The target is asparaginase from bacteria, in a sequence that may cover only one domain of it, and the binder is a minibinder of 93 residues.

Target sequence: MSEIFIHKTRGSIVECMHRGDAVVTSPGGEILALSGDAYKYTYFRSSAKPMQALNVILSGAAERFVICSSHYAEDCHLQAVRSILAKCGLTVADLQSGVARSIRPEIAFAQAEAGIQPMPLLSDCSGKHSGMLATCIARGYPIQGYLNPSHPVQQEILRIIADICLYPIEKIGIGVDGCNVAVFALPIYNMAVGFARLANPDYLPQAYKSPAIQIFSSMTTHPKMVSGTGGFCTALMQATKGRMIGKIGAQGVYCIGIREPELGIALKIEDGAPGTASLAAMHILRELDLLSDDEYQELEQYHHPAILNDDGLIVGEARAVFGLQINSASGERGDGVVKC

Starting binder sequence: GFDFGAPNLEIVPQQIDVLSYRKDPDNPNRRFVEMNRIAEVYVPNDDGEYDSPPAELDMEITFVRDPGDPPWREESSRILGGRELERLDVLVS

Here is the predicted structure of the unmutated complex.
Amino acid sequence: MSEIFIHKTRGSIVECMHRGDAVVTSPGGEILALSGDAYKYTYFRSSAKPMQALNVILSGAAERFVICSSHYAEDCHLQAVRSILAKCGLTVADLQSGVARSIRPEIAFAQAEAGIQPMPLLSDCSGKHSGMLATCIARGYPIQGYLNPSHPVQQEILRIIADICLYPIEKIGIGVDGCNVAVFALPIYNMAVGFARLANPDYLPQAYKSPAIQIFSSMTTHPKMVSGTGGFCTALMQATKGRMIGKIGAQGVYCIGIREPELGIALKIEDGAPGTASLAAMHILRELDLLSDDEYQELEQYHHPAILNDDGLIVGEARAVFGLQINSASGERGDGVVKC
Amino acid sequence: GFDFGAPNLEIVPQQIDVLSYRKDPDNPNRRFVEMNRIAEVYVPNDDGEYDSPPAELDMEITFVRDPGDPPWREESSRILGGRELERLDVLVS
């Protein structure tokens, strides 16, 4: 049963509540903390994107791959996508990410004012699509149908998710996302294990170790390429300076991989309400003392967001109200702190 | 019957189209921009959670910038109108 994670207030009155489930694991699969159902079965959504990017490196399509998925179509994002396509002899015309503008209204307006027409390159998913196309070229796969779940590039991604997340491939659910690409469902427990292992690649099969190192480095070195200016994923990775990766998924999914201590975190906000996944993630990080005081101060706005009216006045707040069940190691050790 | 004028709506855009824009005659660093959006609209329900119907929305967004041509920032927005869509008409990322 999911727990009440978040209250949103108006004045002193709780106006909305958001339920969720969360789990914290070691890379070896030990549950270290949880709230609600640690095995909540849900779609990975965009939180799977680091594993999708890992396939680009495994295929030999790129030595490095900076995933600019869920991007805001800033110049750096567009240049990266064009470069990937050009290196494999393709153009933006080969993208099937759908005709779009930036998902940021101010950027969409600037594009229109500059006379830029909507196009697949401007889709927030065009980075992911360019990686899949590059993989097809490197593998000698046809690019026709690269979005279909039966296409070999999608089957490779499915295998990688199963292997990294330690979940039987036949139990992974398959759907289609808003970018027309296959999405995969599995328990949040396995998402947390997968992210713990991405951050700590010595726990991965040999073939995945170097690619996982490259993906972790790319995300932590270029966090703006993971989302964009002002996004929570970007802010988290900037503040923690190489210790963590974080990736939001649509409909209230968030996953974090941490090197010190060696942990993975996954959560699902049941109703998917905006801003709630980042708040829950911050609460878990704070409750488990996984951020220094300086890191927390840099990120505090995401943990205690004020609710503003149209005049900028504070009329309420959103706050976490859930606790974590912490699993202690047995024996004669100190204050019950769970070791990774 | 979805009430797009209800308070506490949270909008997660999936697609944006810019319909028109005009300068503020009293402030050259302000624009009034009309947009059409395909979006998930998050609405509080009787259980204290959210429903998230897909919708097509017409909106006006006011953008401002400091002098010297820095990037635009949103000053305000409002919903001009909308209609609920069937789920099969919208893919949500």

Whether a candidate binds is a structure predictor's call here, not a laboratory result, and the structures are computed too.

The starting binder is the reference for the candidate that carries G5S. Per the model, G5S probably impairs recognition of the target, and by a large margin. G5 lies in a loop near the start of the binder and has no lasting contact with the target. With S5 the model no longer settles on a trustworthy placement of the binder, so the new contacts cannot be read. The old ones do not explain the loss either. One inference is that the loop relies on the flexibility of glycine, which any side chain reduces. The reference remains the starting binder.

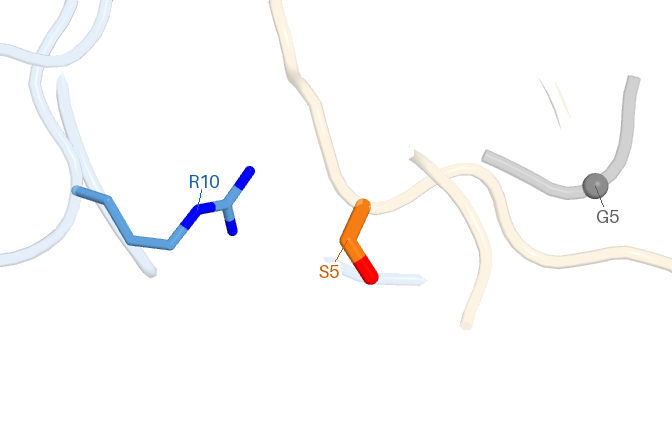
Close-up of G5S, the variant laid onto the earlier design's pose, with the old side chain in gray, the new one in orange and target residue R10 in blue. These views use one predicted model apiece and draw its polar contacts as dashes; the text counts only contacts that most of the models share.

The next candidate carries P44Y, on the binder's second strand. The mutation seems not to matter for predicted binding. P44 rests against C16, on a strand of the target, and Y44 does the same. Around it, however, the modelled pose shifts: G48 of the binder loses its backbone-to-backbone hydrogen bond with target M17, E49 its salt bridge with target R19, and Y50 its packing against C16. The contacts do not show what makes up for these losses. P44Y is not carried forward.

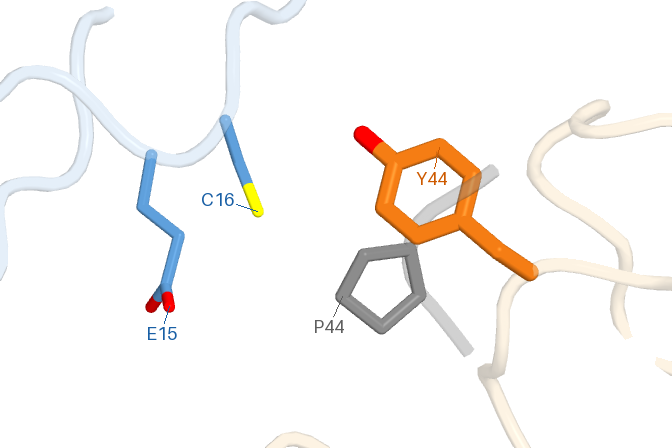
Close-up of P44Y, with the old side chain in gray, the new one in orange and target residues E15 and C16 in blue.

Also on the second strand is R37Y. When this mutation is introduced into the reference, predicted binding to the target improves. R37 only grazes P105, on a target helix, and Y37 touches it just as lightly, so the gain does not come from a larger contact at this position. The pose shifts again, and V90 of the binder now forms a backbone-to-backbone hydrogen bond with V176 on a target strand. It may also help that an uncharged aromatic ring suits a proline neighbor better than a charged arginine does. R37Y is carried forward, and the binder with Y37 becomes the reference.

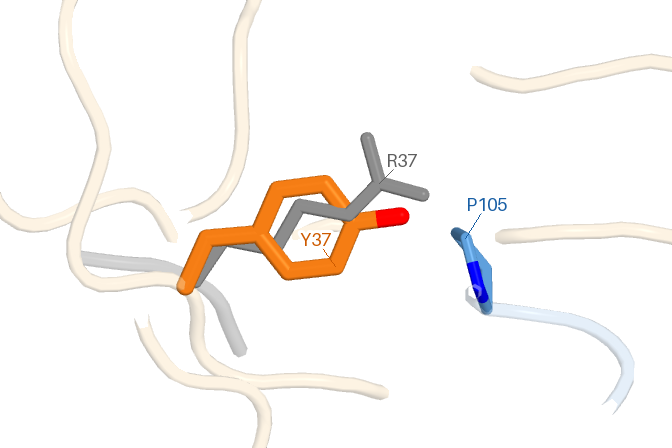
Close-up of R37Y, with the old side chain in gray, the new one in orange and target residue P105 in blue.

Q15N + E74I changes the first strand and the fifth. Following this pair, the complex with the target is predicted to be more stable. Q15 has only a slight contact with V99, in a target loop, whereas the shorter N15 packs against the neighboring A100. E74 has no lasting contact, and I74 packs against P105. Some contacts are given up elsewhere: V18 with A108, the Y42 side chain's hydrogen bond to the backbone of G272, and E49 with R19. A likely reason for the gain is that a greasy isoleucine suits P105 better than a charged glutamate, but the two mutations are never tested apart. Both are carried forward, and the reference now holds Y37, N15 and I74.

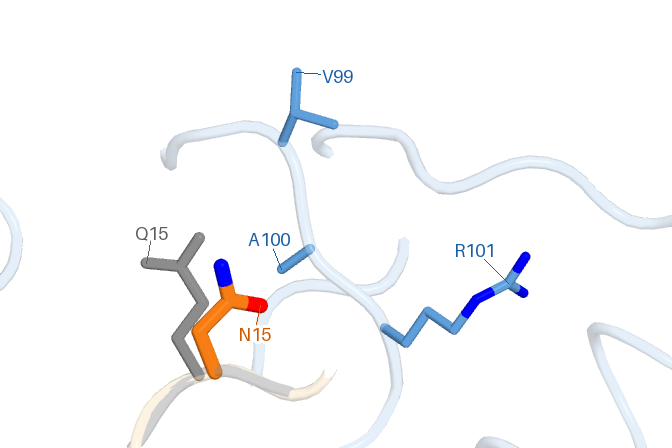
Close-up of Q15N, with the old side chain in gray, the new one in orange and target residues V99, A100 and R101 in blue.

N8D + L91I alters two loops of the binder. Its predicted interface with the target is likely equal to that of the reference. N8 has a hydrogen bond to R10, on a target strand, and D8 turns this into a salt bridge. The same aspartate, though, sits close to the like-charged E15 of the target. At the other site, L91 packs against target Y43, while I91 only skims I174. The inference is that attraction to R10 is offset by repulsion from E15 and by the weaker contact at position 91. Neither mutation is kept.

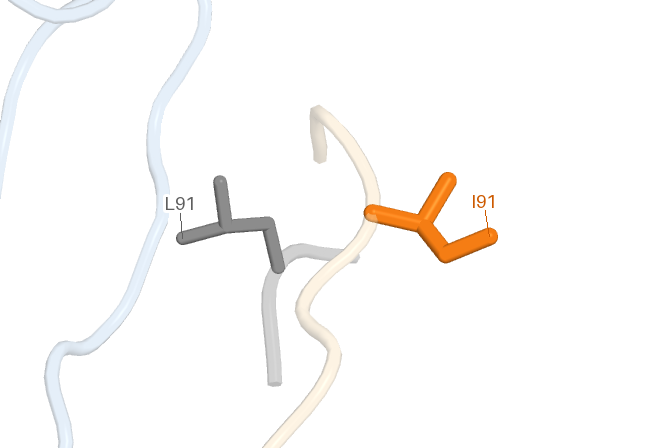
Close-up of L91I, the old binder laid onto the new pose, with the old side chain in gray and the new one in orange; no target residue is close enough to be drawn.

P7D changes the same N-terminal loop. Per the model, it probably leaves recognition of the target intact. P7 has no lasting contact with the target, and D7 forms a salt bridge with R10. The new charge pair is sound chemistry, yet it brings no predicted gain, perhaps because N8 already satisfies part of what R10 needs. The reference stays as it was.

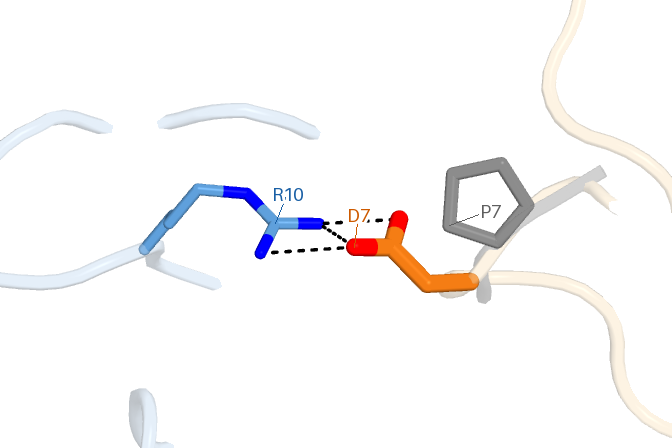
Close-up of P7D, with the old side chain in gray, the new one in orange and target residue R10 in blue.

Y37W + Y42W replaces two tyrosines of the second strand with tryptophans. The pair seems to hurt predicted binding. W37 gains a firmer contact with P105 than Y37 has. Y42 packs against G272, A273 and P274, in a target loop, and has a hydrogen bond to Q251; W42 keeps the packing but loses the hydrogen bond. N15 also lets go of A100. The plainest inference is that tryptophan, which lacks tyrosine's hydroxyl, cannot replace the polar contact at position 42, although the pair does not show which mutation costs more. Neither is carried forward.

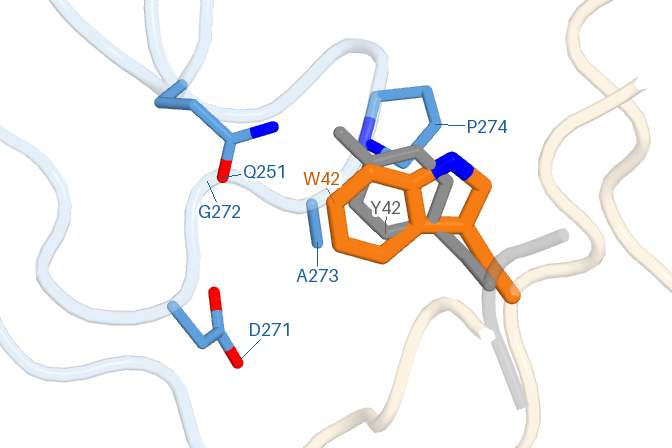
Close-up of Y42W, with the old side chain in gray, the new one in orange and target residues Q251, D271, G272, A273 and P274 in blue.

I61Y sits on the fourth strand. When it is introduced into the reference, predicted binding to the target declines sharply. I61 touches P105 lightly, and Y61 packs against it more fully. Elsewhere, Y42 gains a hydrogen bond to the backbone of G272, and E49 a salt bridge with R19. Against that, N15 loses A100, Y42 loses its hydrogen bond to Q251, and Y50 loses its hydrogen bond to K8. The contacts are mixed and do not fully account for so large a drop; perhaps the bulkier tyrosine crowds its surroundings. I61 stays.

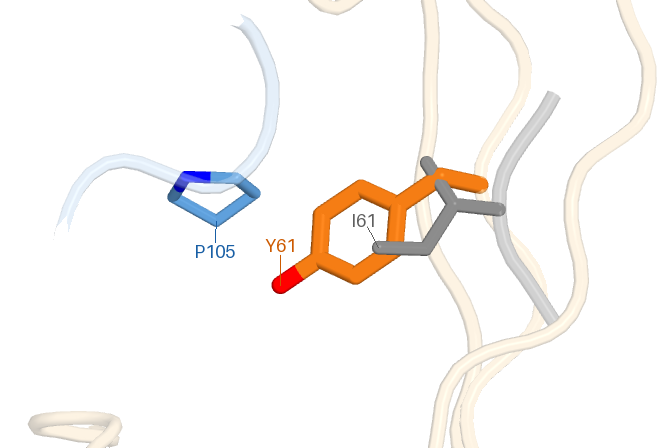
Close-up of I61Y, with the old side chain in gray, the new one in orange and target residue P105 in blue.

E10I + E49L removes two negative charges, one from the first strand and one from the third. Following the pair, the complex is predicted to be less stable. E10 has a salt bridge with K8, on a target strand, and packs against P274; I10 keeps only the packing. E49 lightly touches M17, R19 and D271, while L49 packs against M17. Y50 meanwhile loses its hydrogen bond to K8, its backbone hydrogen bond to D271 and its packing against A273, and Y42 gains a hydrogen bond to the backbone of G272. A likely reason is that isoleucine cannot answer the positive charge of K8, though the share of each mutation is unknown. The reference is unchanged.

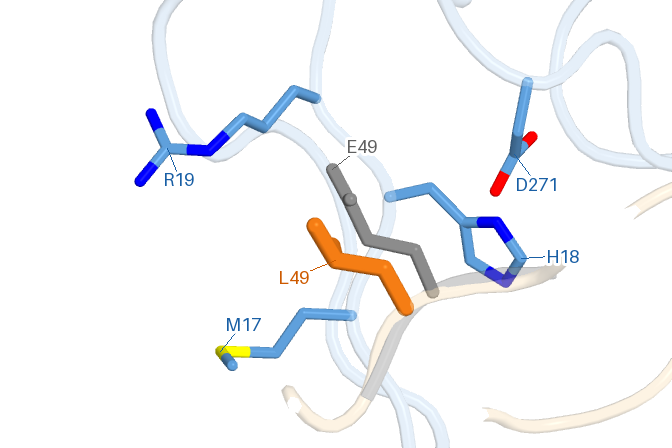
Close-up of E49L, with the old side chain in gray, the new one in orange and target residues M17, H18, R19 and D271 in blue.

D17F + D89R combines a first-strand position with one in a loop. The predicted interface is likely worse than that of the reference. D17 grazes P118 of the target, and F17 packs against it. D89 brushes V176, while R89 lightly touches D177, G178 and N180. N15 and Y42 also gain hydrogen bonds, to the backbones of R101 and G272. Nothing in these contacts explains the decline, and the pair does not show which mutation causes it. Both aspartates stay.

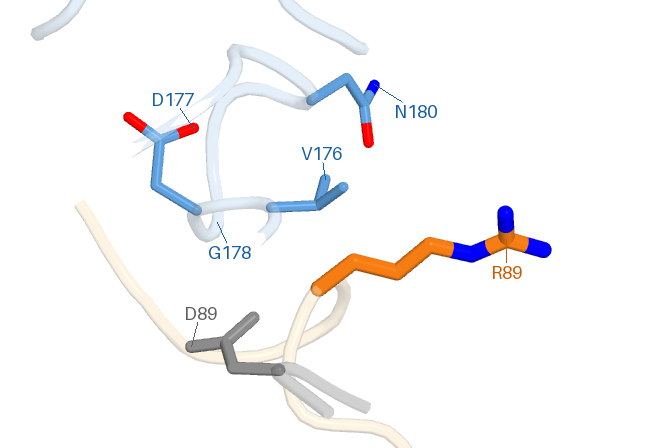
Close-up of D89R, the old binder laid onto the new pose, with the old side chain in gray, the new one in orange and target residues V176, D177, G178 and N180 in blue.

N15I + G48I puts isoleucine at two sites, on the first and third strands. Per the model, the pair probably impairs recognition of the target severely. N15 packs against A100, and I15 has no lasting contact. G48 shares a backbone-to-backbone hydrogen bond with M17, which I48 loses. Nearby, Y50 gives up K8, C16 and its backbone hydrogen bond to D271, while Y42 gains one to the backbone of G272. One inference is that a bulky side chain at position 48 keeps the strand from lying close to the target, but the effect of I15 is not separated from it. Neither is kept.

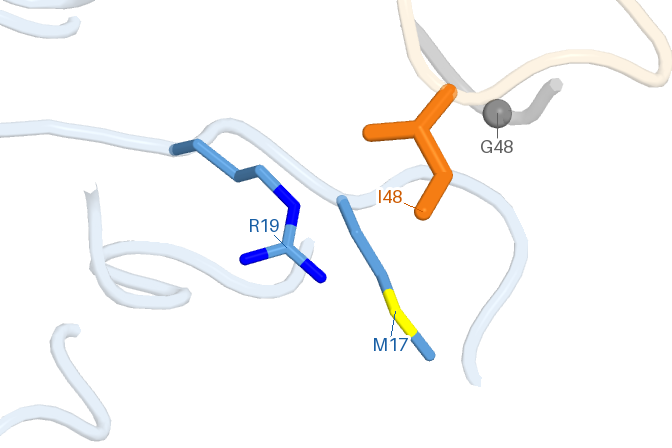
Close-up of G48I, the old binder laid onto the new pose, with the old side chain in gray, the new one in orange and target residues M17 and R19 in blue.

V12F + Y21G affects two first-strand positions. The pair seems to hurt predicted binding badly. V12 packs against P274, and so does F12. Y21 packs against F109 and E113, on a target helix, and G21 touches nothing there. The contacts point to the missing tyrosine side chain as the likelier cause, without proving it. The reference keeps V12 and Y21.

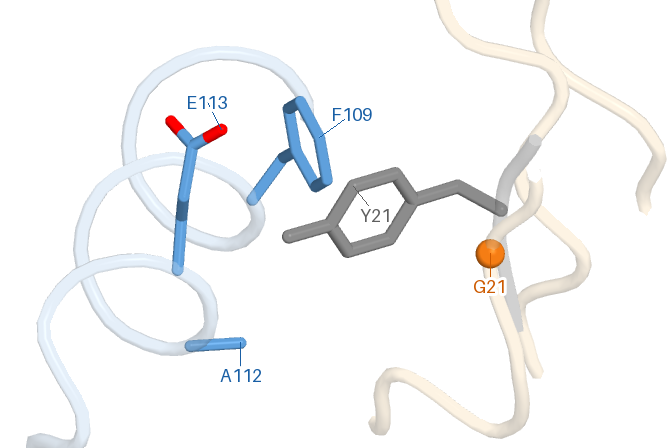
Close-up of Y21G, with the old side chain in gray, the new one in orange and target residues F109, A112 and E113 in blue.

R31L + P44Y returns to the second strand. When the pair is introduced into the reference, predicted binding declines sharply. R31 packs against F109 and forms a salt bridge with E113; L31 keeps the first contact and loses the second. Y44 rests on C16, as P44 does. Y21 also loses E113, G48 its hydrogen bond with M17, and Y50 its hydrogen bond to K8, while V18 gains F109 and Y42 the backbone of G272. P44Y alone makes no predicted difference in the starting binder, so the lost charge pair with E113 is the likelier reason, though R31L is not tested alone. Neither mutation is carried forward.

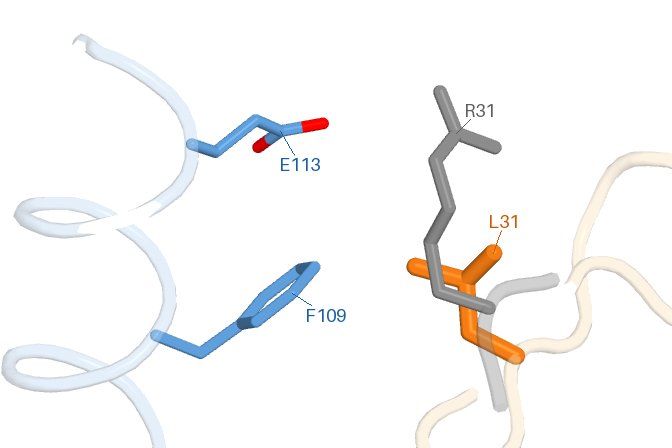
Close-up of R31L, with the old side chain in gray, the new one in orange and target residues F109 and E113 in blue.

M35L + E49V pairs a second-strand position with one on the third. Following it, the complex is predicted to be less stable. M35 packs against P105 and F109, and L35 has no lasting contact with either. V49 packs against D271, where E49 only brushes M17, R19 and D271. I74 loses P105 while I61 gains it. The likely reason is the lost methionine contact with the helix, but V49 may contribute. The reference stays in place.

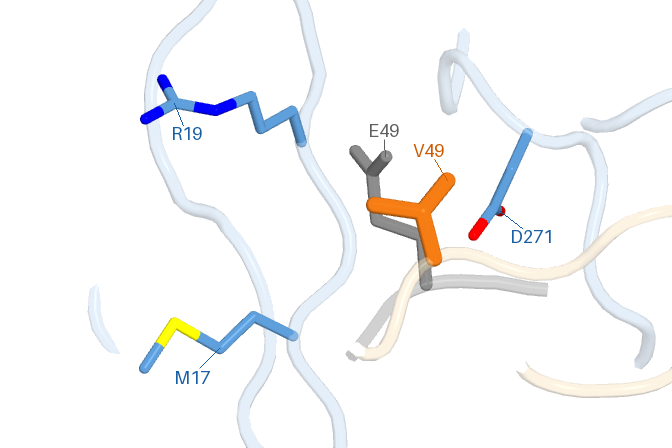
Close-up of E49V, with the old side chain in gray, the new one in orange and target residues M17, R19 and D271 in blue.

I16V + Y21L trims two side chains of the first strand. The predicted interface is likely worse than that of the reference. I16 packs against I103, P105 and A108, and the smaller V16 reaches only A108. Y21 packs against F109 and E113, and L21 keeps only F109. The gains elsewhere, a salt bridge from D17 to R101, packing of Y37 on P105 and a hydrogen bond from Y42 to the backbone of G272, do not make up for this in the prediction. Lost contact area is the probable reason, shared between the two in unknown proportion. Neither is kept.

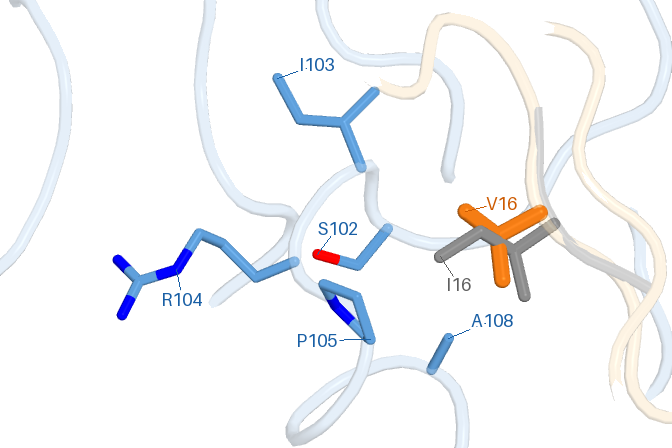
Close-up of I16V, with the old side chain in gray, the new one in orange and target residues S102, I103, R104, P105 and A108 in blue.

The overall best is therefore the binder with R37Y, Q15N and E74I, predicted to be far better than the starting binder and modelled with a confident interface.

Final binder sequence: GFDFGAPNLEIVPQNIDVLSYRKDPDNPNRRFVEMNYIAEVYVPNDDGEYDSPPAELDMEITFVRDPGDPPWRIESSRILGGRELERLDVLVS

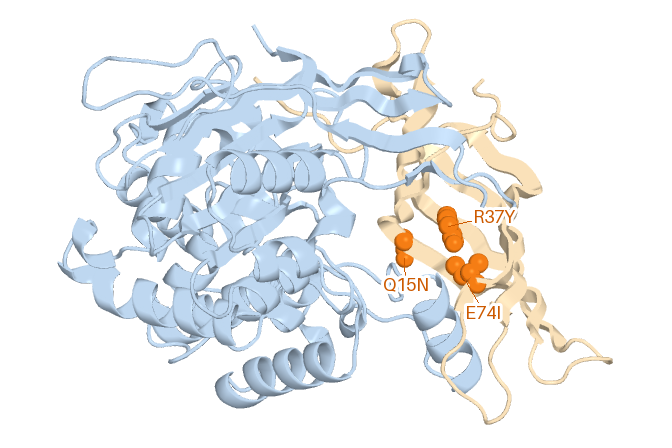
The whole final complex, with the target in pale blue, the binder in pale orange and the side chains that differ from the start as orange spheres.

What the predictions favor on this target is, first, a close fit to the helix that carries P105, F109 and E113. I16, M35, F63 and I74 supply greasy contacts there, and Y21 and R31 reach both F109 and E113. Position 21 favors tyrosine: glycine and leucine both appear in weaker pairs. Position 31 favors arginine, whose charge answers E113. Position 37 favors tyrosine over arginine, while tryptophan there remains unresolved. Position 61 favors isoleucine over tyrosine, even though tyrosine touches P105 more.

The second region is the loop from D271 to P274 with the neighboring strands. Y42 suits it as an aromatic residue that can also form a hydrogen bond, Y50 adds contacts with K8 and D271, and E10 pairs with K8. G48 is best left small, although its hydrogen bond with M17 cannot be decisive alone, since P44Y loses it at no predicted cost in the starting binder. At position 15, asparagine arrives with a gain and isoleucine with a large loss, each time beside another mutation.

The things to avoid are greasy replacements for charges that have a partner, smaller side chains against the helix, and changes to G5. Extra acids near R10 form salt bridges but bring no predicted gain, and a new contact by itself is a poor guide to a better binder.